The target was the flagellar protein FliT from Cyanophyceae: MNTTLLRQTWNLIETTNAWELLEASESDLIQRLLQRLDAQKPLAAQERVSLNDYLHTKMSLIKDTAESRLVSA

The starting antibody Fv, with VH and VL each numbered sequentially, was: VH: QVQLVQSGAEVKKPGASVKVSCKASGYTFTDHGMHWVRQAPGQGLEWMGRIALDRDIKKYAPRLQDRVTMTRDTSTSTVYMELSSLRSEDTAVYYCARNQGGSLDYWGQGTTVTVSS VL: DVVMTQSPLSLPVTLGQPASISCKSSQSLLDEFGDASLNWFQQRPGQSPRRLIYENSIRSSGVPDRFSGSGSGTDFTLKISRVEAEDVGVYYCMQSLESPYTFGQGTRLEIK

Predicted starting complex, target first:
């Protein structure tokens, strides 16, 4: 998975409402994030599979980031 | 089926506190946040605050933040709202409502709290 | 706080006729993805509120297709294409963009 796609993914996570990141099941959140990335620039099938796996792996970090945004605001 | 079942009616004196419970069923409790909304007799709706249930994060309406506390018990799938230093204007029906889509998709049956001398 | 203003506050309607309820916000309700954070609720006499519409135009599950939401940034409309007896109640709009979330004053729909 290339550096540009990872940067776009984390930019999307940082601009997504923190409550939304905290209040969805892991699978629902990942599908919403993938849908939004696909709308920005269509994902190749390989990219979608790789990114789905990556987001599962990083879910705890995503939730930590969302929590930190709400606590420091 | 999603259900939110609230604790029974309360009668309180000014200066007391009330704690209302909301037991959720029919879905994975931590997958949705919870909001509390109240309605004074013959009046409209007032949002009181919200709690995320996976990471226990809260936000309260500024008018109430000094007096309201929201907590959850994941082992019983129950959310609590406590309002302290009660006044007569706190007389209302209190609702819990589940967060979905940034909105309030299912509501509890309501809990009447009456504050009187 | 975002102020939500509904009109009319009282709406008598003949059965089978359309109804339209307006909701105006004191600021834009567009979120970061261009979706409007505007919600509609129905409260039948003696009941808890029920969500009808979220994100301005998305009907909740189980809500009949005679209910529709439309509008832009600050001006929103709930339409009922043909009013039925079960539609009697108070209708509220709510913004969910900024804390504290705020409701309109309510519109009481009655059958005349």
């Amino acid at each position: 998975m290339n550096t540009t796609l990872l940067r776009q993914t984390w930019n999307l996570i940082e601009t997504t409402n923190a409550w939304e990141l905290l209040e969805a099941s892991e699978s629902d959140l990942i599908q919403r994030l993938l849908q939004r990335l696909d709308a920005q620039k269509p994902l190749a099938a390989q990219e979608r599979v790789s990114l789905n796996d990556y987001l599962h792996t990083k879910m705890s970090l995503i939730k930590d980031t969302a929590e930190s945004r709400l606590v420091s605001a | 089926q999603v259900q939110l079942v609230q604790s029974g009616a309360e009668v309180k004196k000014p200066g007391a506190s009330v704690k209302v419970s909301c037991k959720a069923s029919g879905y994975t409790f931590t997958d949705h946040g919870m909001h509390w909304v109240r309605q004074a007799p013959g009046q409209g709706l007032e949002w009181m605050g919200r709690i995320a249930l996976d990471r226990d994060i809260k936000k309260y309406a500024p008018r109430l933040q000094d007096r309201v506390t929201m907590t959850r018990d994941t082992s019983t799938s129950t959310v609590y709202m406590e309002l302290s230093s009660l006044r007569s204007e706190d007389t209302a029906v209190y609702y819990c409502a589940r967060n979905q889509g940034g909105s309030l998709d299912y509501w509890g049956q309501g809990t009447t709290v009456t504050v009187s001398s | 706080d975002v102020v939500m203003t509904q009109s009319p506050l009282s709406l008598p309607v003949t059965l089978g006729q359309p109804a339209s309820i307006s909701c105006k916000s004191s600021q834009s309700l567009l979120d970061e993805f261009g979706d409007a954070s505007l919600n509609w609720f129905q409260q039948r006499p003696g009941q808890s509120p029920r969500r009808l519409i979220y994100e301005n135009s998305i009907r909740s599950s189980g809500v009949p297709d005679r209910f529709s939401g439309s509008g832009s940034g600050t001006d929103f409309t709930l339409k009922i294409s043909r009013v039925e007896a079960e539609d009697v109640g108070v209708y509220y709009c709510m913004q969910s963009l900024e804390s504290p979330y705020t409701f309109g004053q309510g519109t009481r729909l009655e059958i005349k």

Every structure and binding outcome here came from prediction, and none was measured.

## Round 1: VH A52G

We begin in CDR-H2, where VH A52 rested against target W19 and E23. Trimming it to glycine was predicted to weaken binding greatly, and the antibody could no longer be placed reliably on the target. The methyl group probably filled a small space between those residues, and glycine may also have loosened the loop. The starting design remained the parent.

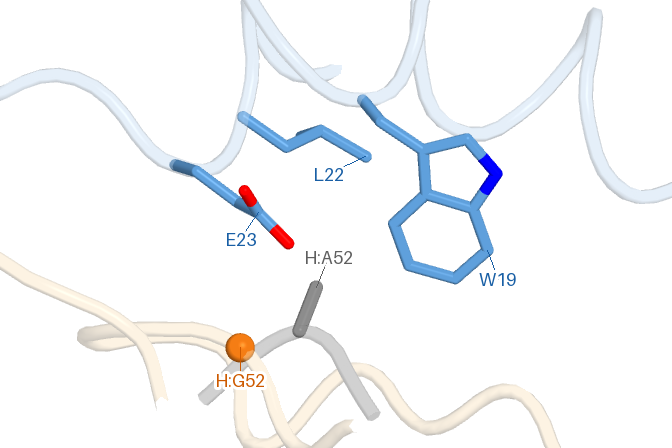
VH A52G beside target W19, L22 and E23, with the old side chain in gray, the new one in orange and target residues in blue. Only one of the repeated predictions is pictured each time, with dashes for its possible hydrogen bonds; the discussion ignores those that don't recur across predictions.

## Round 2: VH R50F

In the same loop, VH R50 lay against target W19 and formed a salt bridge with target E23. With phenylalanine there, the antibody was predicted to bind far more weakly, and no dependable complex emerged. A ring can pack against tryptophan but cannot pair with a carboxylate, so the lost charge was a likely cause.

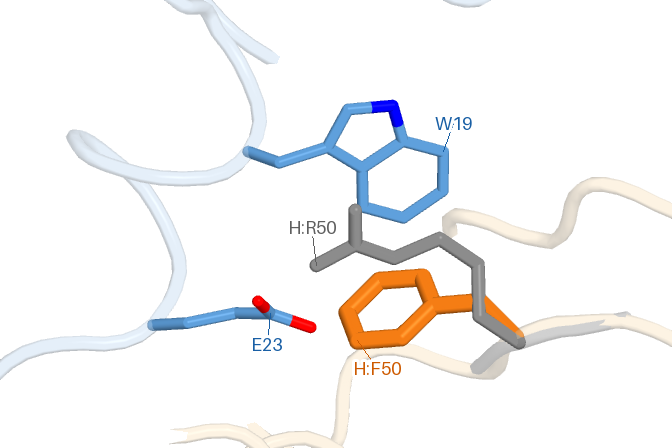
VH R50F, overlaid on the parent's pose, with target W19 and E23.

## Round 3: VL E32V

Over in CDR-L1, VL E32 only grazed target T15. Its substitution by valine was predicted to strengthen binding, and this variant became the parent. Valine grazed the same threonine, so the contacts did not explain the gain. Perhaps it helped to remove a charge that had no partner on the target.

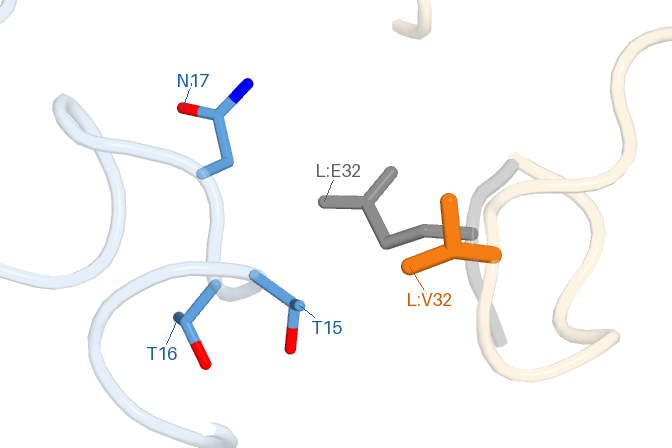
VL E32V near target T15, T16 and N17.

## Round 4: VH H32Y

VH H32, in CDR-H1, made only glancing contact with target E23. Tyrosine in its place was predicted to impair binding severely, leaving the position of the antibody uncertain. So faint a contact hardly accounted for the loss, although the larger ring may have fitted poorly among its neighbors.

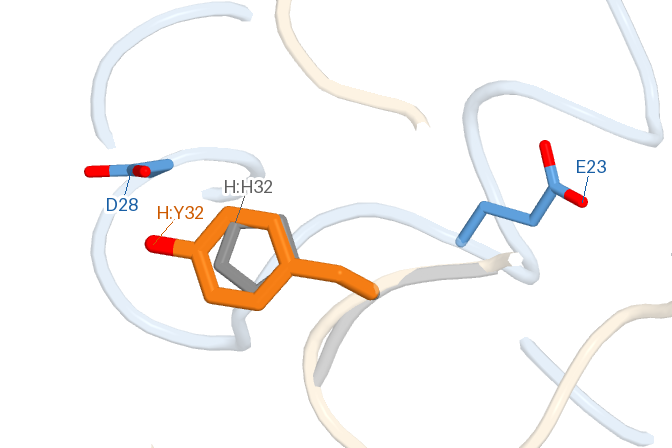
VH H32Y, superimposed on the parent's pose, with target E23 and D28.

## Round 5: VL F33D

Back in CDR-L1, the ring of VL F33 nestled against target L12, T16 and R36. The aspartate variant was predicted to bind much more weakly. Its short side chain merely brushed target T15, and elsewhere VH R55 lost contact with target L22. Aspartate did not pair with target R36, and this patch appeared to prefer a broad nonpolar surface.

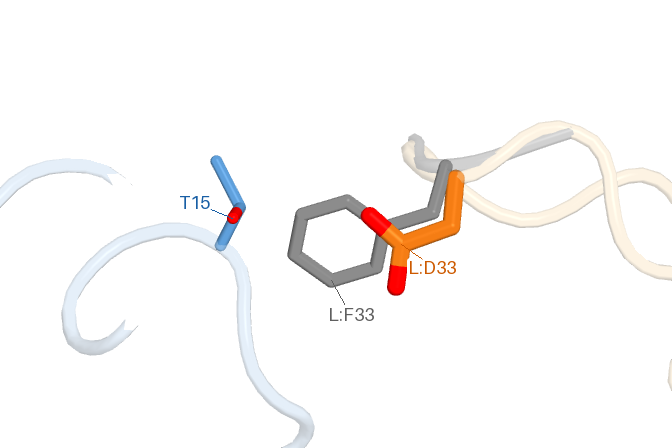
VL F33D near target T15, with the parent antibody overlaid on the new pose.

## Round 6: VL F33Y

The next substitution added a hydroxyl to that same ring, which in the parent touched target L12, T16 and R36. Tyrosine was predicted to weaken binding, though less drastically than aspartate. It still met target L12 and R36 but no longer packed against T16. The hydroxyl may have shifted the ring or been costly to bury, and the parent kept its phenylalanine.

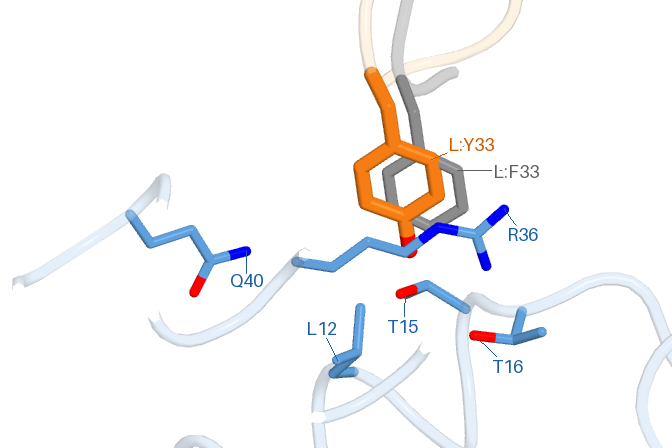
VL F33Y among target L12, T15, T16, R36 and Q40.

## Round 7: VH G101R

In CDR-H3, VH G101 had no consistent contact with the target. Introducing arginine was predicted to improve binding, so the new parent carried both VL E32V and VH G101R.

The arginine packed against target R32, bringing two positive charges close together. Why might that have been tolerated? Arginine has a long hydrocarbon stem and a flat head that can stack, and the added packing plausibly outweighed the repulsion.

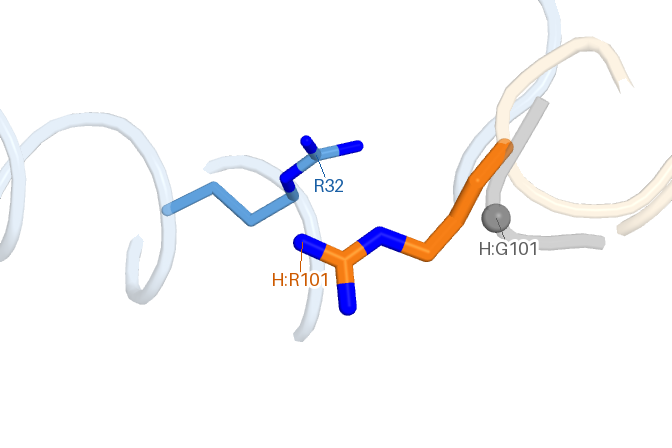
VH G101R beside target R32.

## Round 8: VH H32Y

Tyrosine was now tried at VH H32 in the updated parent, where the histidine still skimmed target E23. Once again, the substitution was predicted to weaken binding sharply. This time the complex could be modelled: tyrosine made the same faint contact, while VH R55 lost a hydrogen bond to the backbone of target S60. The extra bulk may have disturbed how the neighboring loops sat.

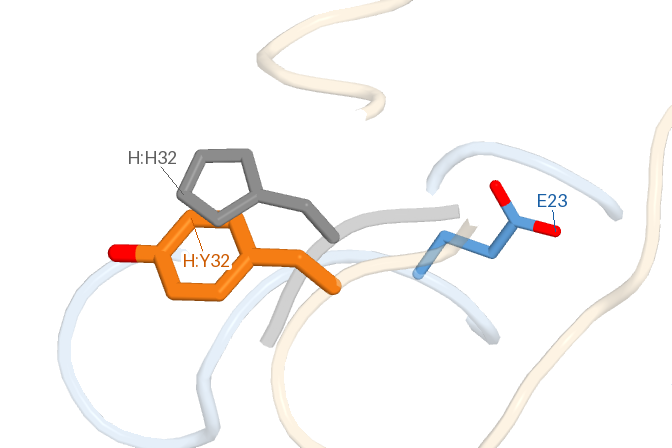
VH H32Y beside target E23.

## Round 9: VH N99V

VH N99, in CDR-H3, both touched target E23 and hydrogen-bonded to it. With valine, the antibody was predicted to bind about as tightly as the parent, which was retained.

Valine kept the packing without the hydrogen bond. Meanwhile, VH H35 gained a hydrogen bond to target E23, and backbone-to-backbone hydrogen bonds linked VH G33 to target E23 and VH D31 to target S25. Against that, VH A52 lost its packing with target W19 and E23, and VH D54 lost its salt bridge to target K63. These gains and losses may have roughly cancelled.

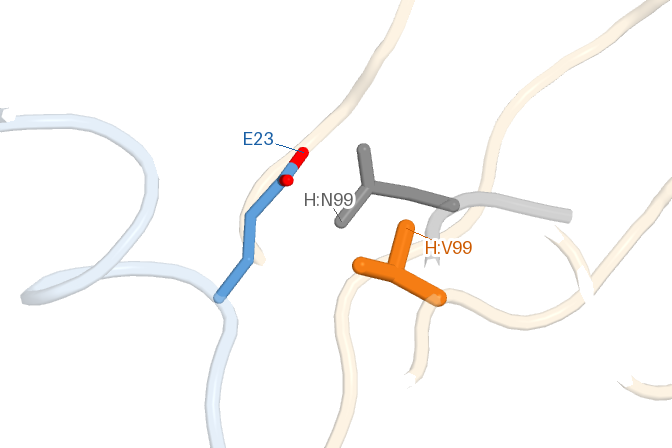
VH N99V next to target E23.

## Round 10: VH R50W

This round returned to VH R50, the partner of target W19 and E23, and installed tryptophan. The change was predicted to impair binding heavily, and it yielded no trustworthy bound arrangement. The indole offered ample surface, but it could not replace the salt bridge and may also have crowded the site.

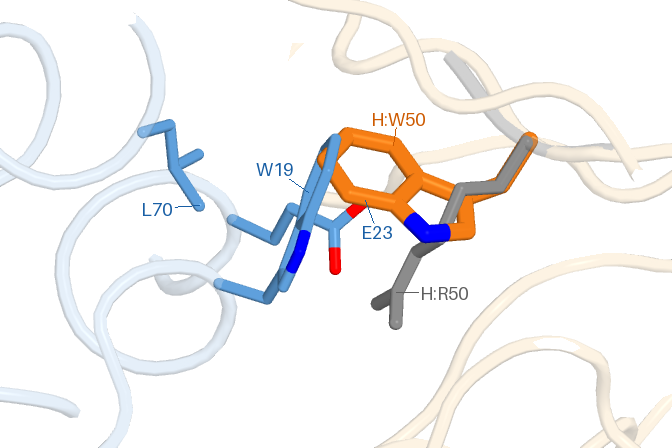
VH R50W, laid over the parent's pose, with target W19 and E23.

## Round 11: VH R50V

What about a small side chain where VH R50 met target W19 and E23? The valine variant was predicted to bind far more weakly, with no settled placement on the target. Valine lacks both the reach and the charge of arginine, and its result suggested that crowding alone did not explain the losses with the rings.

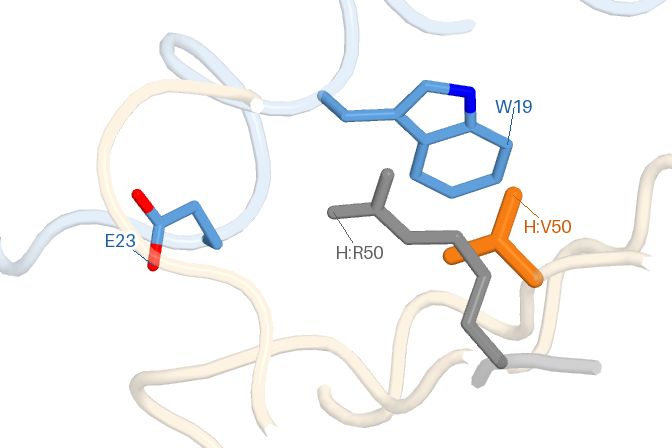
VH R50V with target W19 and E23.

## Round 12: VH R50Y

Tyrosine brought both a ring and a hydrogen-bond donor to the spot where VH R50 engaged target W19 and E23. It too was predicted to weaken binding greatly, and the binding geometry was unresolved. Every neutral replacement had fared alike, which pointed to a need for arginine's combination of length and positive charge.

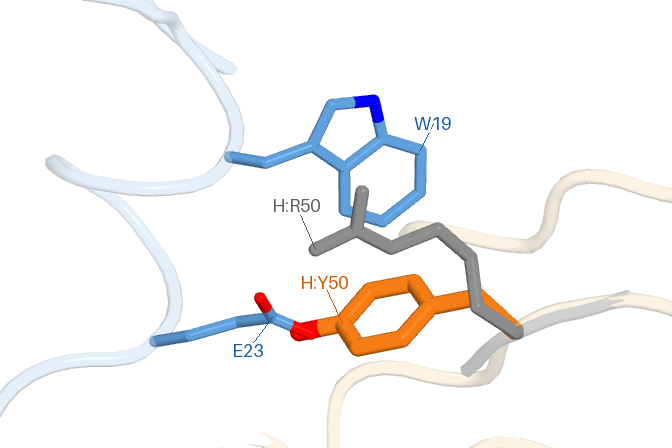
VH R50Y, superimposed on the parent's pose, with target W19 and E23.

## Round 13: VH I57K

Further along CDR-H2, VH I57 leaned on target W19 and E67. Substituting lysine was predicted to impair binding severely. No reliable complex was available to inspect, but the branched hydrocarbon of isoleucine probably suited target W19 better than a flexible, charged chain did. Any attraction to target E67 was apparently too little to compensate.

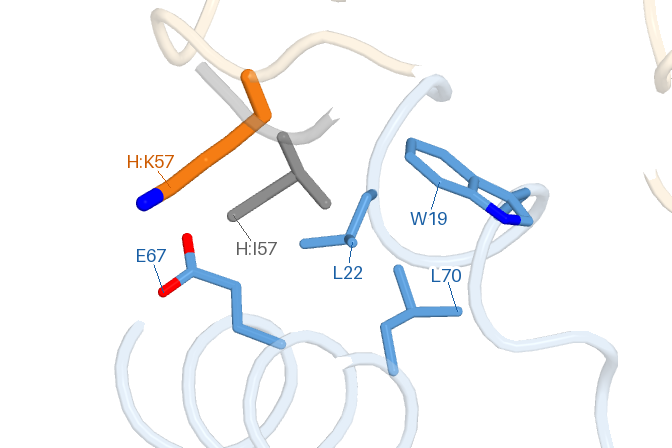
VH I57K among target W19, L22, E67 and L70.

## Round 14: VH R55F

VH R55 lay against target L22 and K63, hydrogen-bonded to the backbone of target S60, and formed salt bridges with target D64 and E67. Carrying phenylalanine instead, the antibody was predicted to bind much more weakly and had no well-defined position on the target. The ring could supply neither the charge nor the hydrogen bond, so the loss of that polar network was the likely reason.

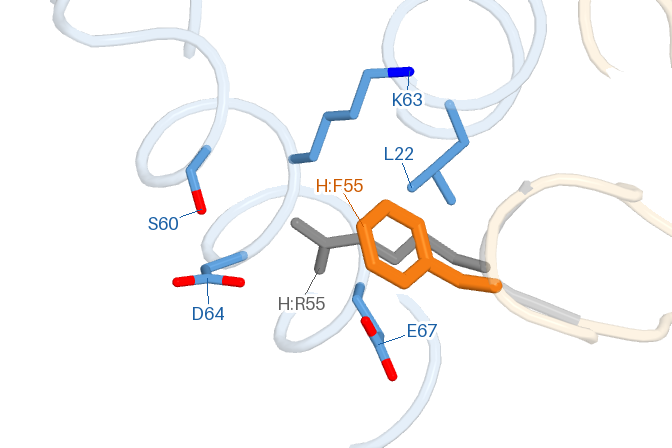
VH R55F, overlaid on the parent's pose, with target L22, S60, K63, D64 and E67.

## Round 15: VH D54L

Next door, VH D54 formed a salt bridge with target K63. Leucine was predicted to leave binding essentially unchanged and was not carried forward. It packed against that same lysine, while VH I57 gained contact with target L70 and VH R55 lost its hydrogen bond to target S60. Nonpolar contact seemed to be a fair trade for this particular ion pair.

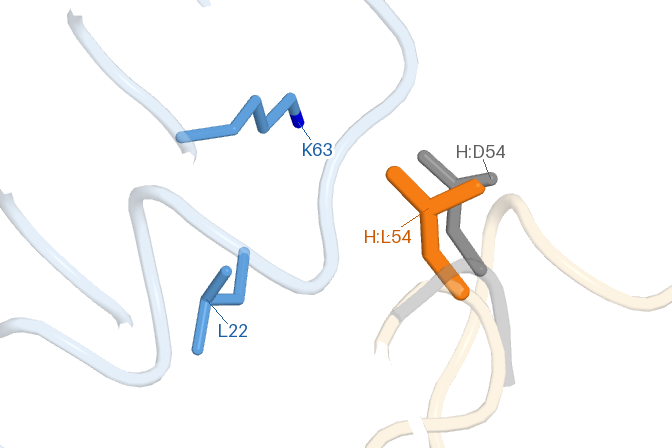
VH D54L beside target L22 and K63.

## Round 16: VH R101F

VH R101, acquired earlier, sat against the like-charged target R32. Exchanging it for phenylalanine was predicted to neither strengthen nor weaken binding appreciably, so arginine stayed.

The ring touched target E20, A24, D28 and R32. In addition, VL E55 gained a salt bridge with target R32, and the backbones of VH D31 and target S25 formed a hydrogen bond. The contacts did not explain why this brought no gain, though covering acidic groups with a nonpolar ring may have carried a cost.

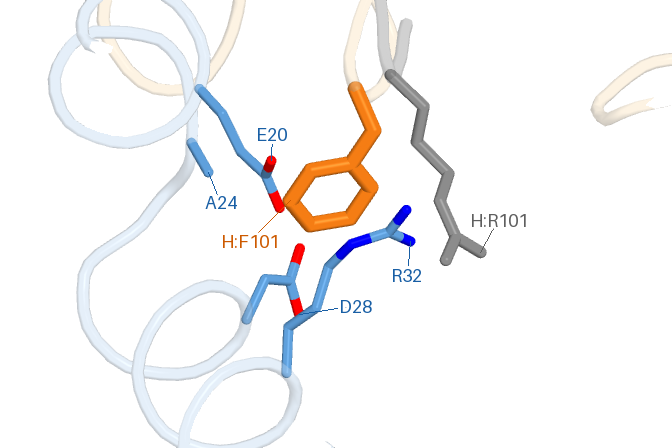
VH R101F among target E20, A24, D28 and R32.

## Round 17: VH D31L

In CDR-H1, VH D31 rested against target S25. A leucine here was predicted to weaken binding drastically, and no convincing bound structure resulted. The modest original contact did not explain so large an effect. Possibly a short, polar side chain suited the shape of the loop or its exposure to water.

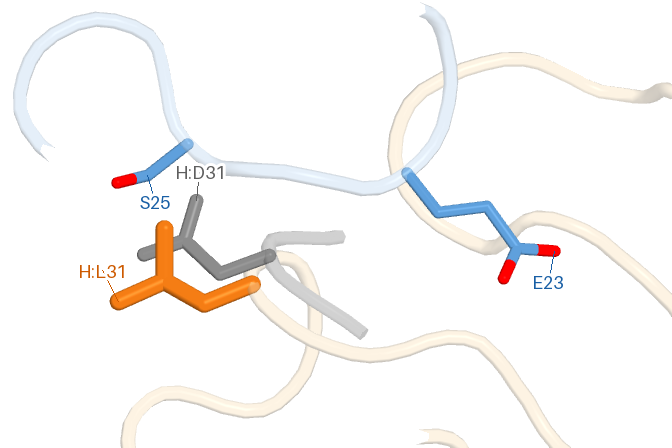
VH D31L near target E23 and S25.

## The final design and what the target favored

The best design overall carried VL E32V and VH G101R. It was predicted to bind far more tightly than the starting antibody, and its interface was modelled with confidence.

Its sequence was: VH: QVQLVQSGAEVKKPGASVKVSCKASGYTFTDHGMHWVRQAPGQGLEWMGRIALDRDIKKYAPRLQDRVTMTRDTSTSTVYMELSSLRSEDTAVYYCARNQRGSLDYWGQGTTVTVSS VL: DVVMTQSPLSLPVTLGQPASISCKSSQSLLDVFGDASLNWFQQRPGQSPRRLIYENSIRSSGVPDRFSGSGSGTDFTLKISRVEAEDVGVYYCMQSLESPYTFGQGTRLEIK

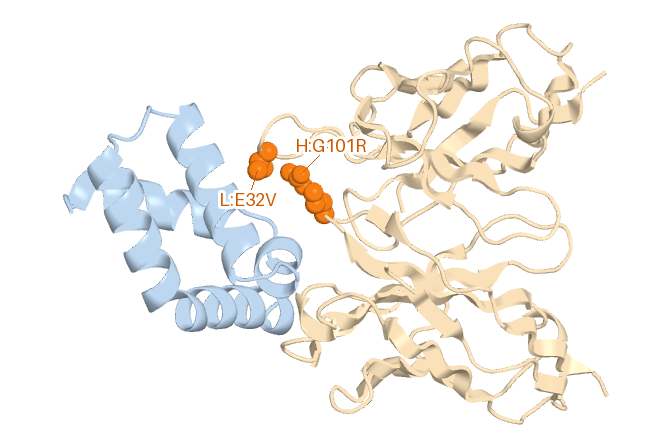
The whole final complex, with the target in pale blue, the antibody in pale orange, and the side chains from VL E32V and VH G101R as orange spheres.

So what did this target want? Above all, the predictions favored keeping the core of CDR-H2. That meant long, positive side chains at VH R50, facing target W19 and E23, and at VH R55, facing target D64 and E67. It also meant nonpolar packing around target W19, from the methyl of VH A52 and the branched chain of VH I57. VH K59 touched that tryptophan too, but was never varied. On VL, the predictions favored the plain aromatic ring of F33 against target L12, T16 and R36.

The predicted gains came where contact had been faint or absent: valine was preferred to glutamate at VL 32, and arginine to glycine at VH 101, where phenylalanine did about as well. VH D54 and VH N99 each tolerated a nonpolar replacement, without net benefit.

The predictions argued against neutralizing either CDR-H2 arginine, removing the methyl of VH A52, putting lysine at VH 57, or making VL F33 more polar. They also argued against tyrosine at VH 32 and leucine at VH 31, where the original smaller, polar side chains were strongly favored despite their limited contact with the target.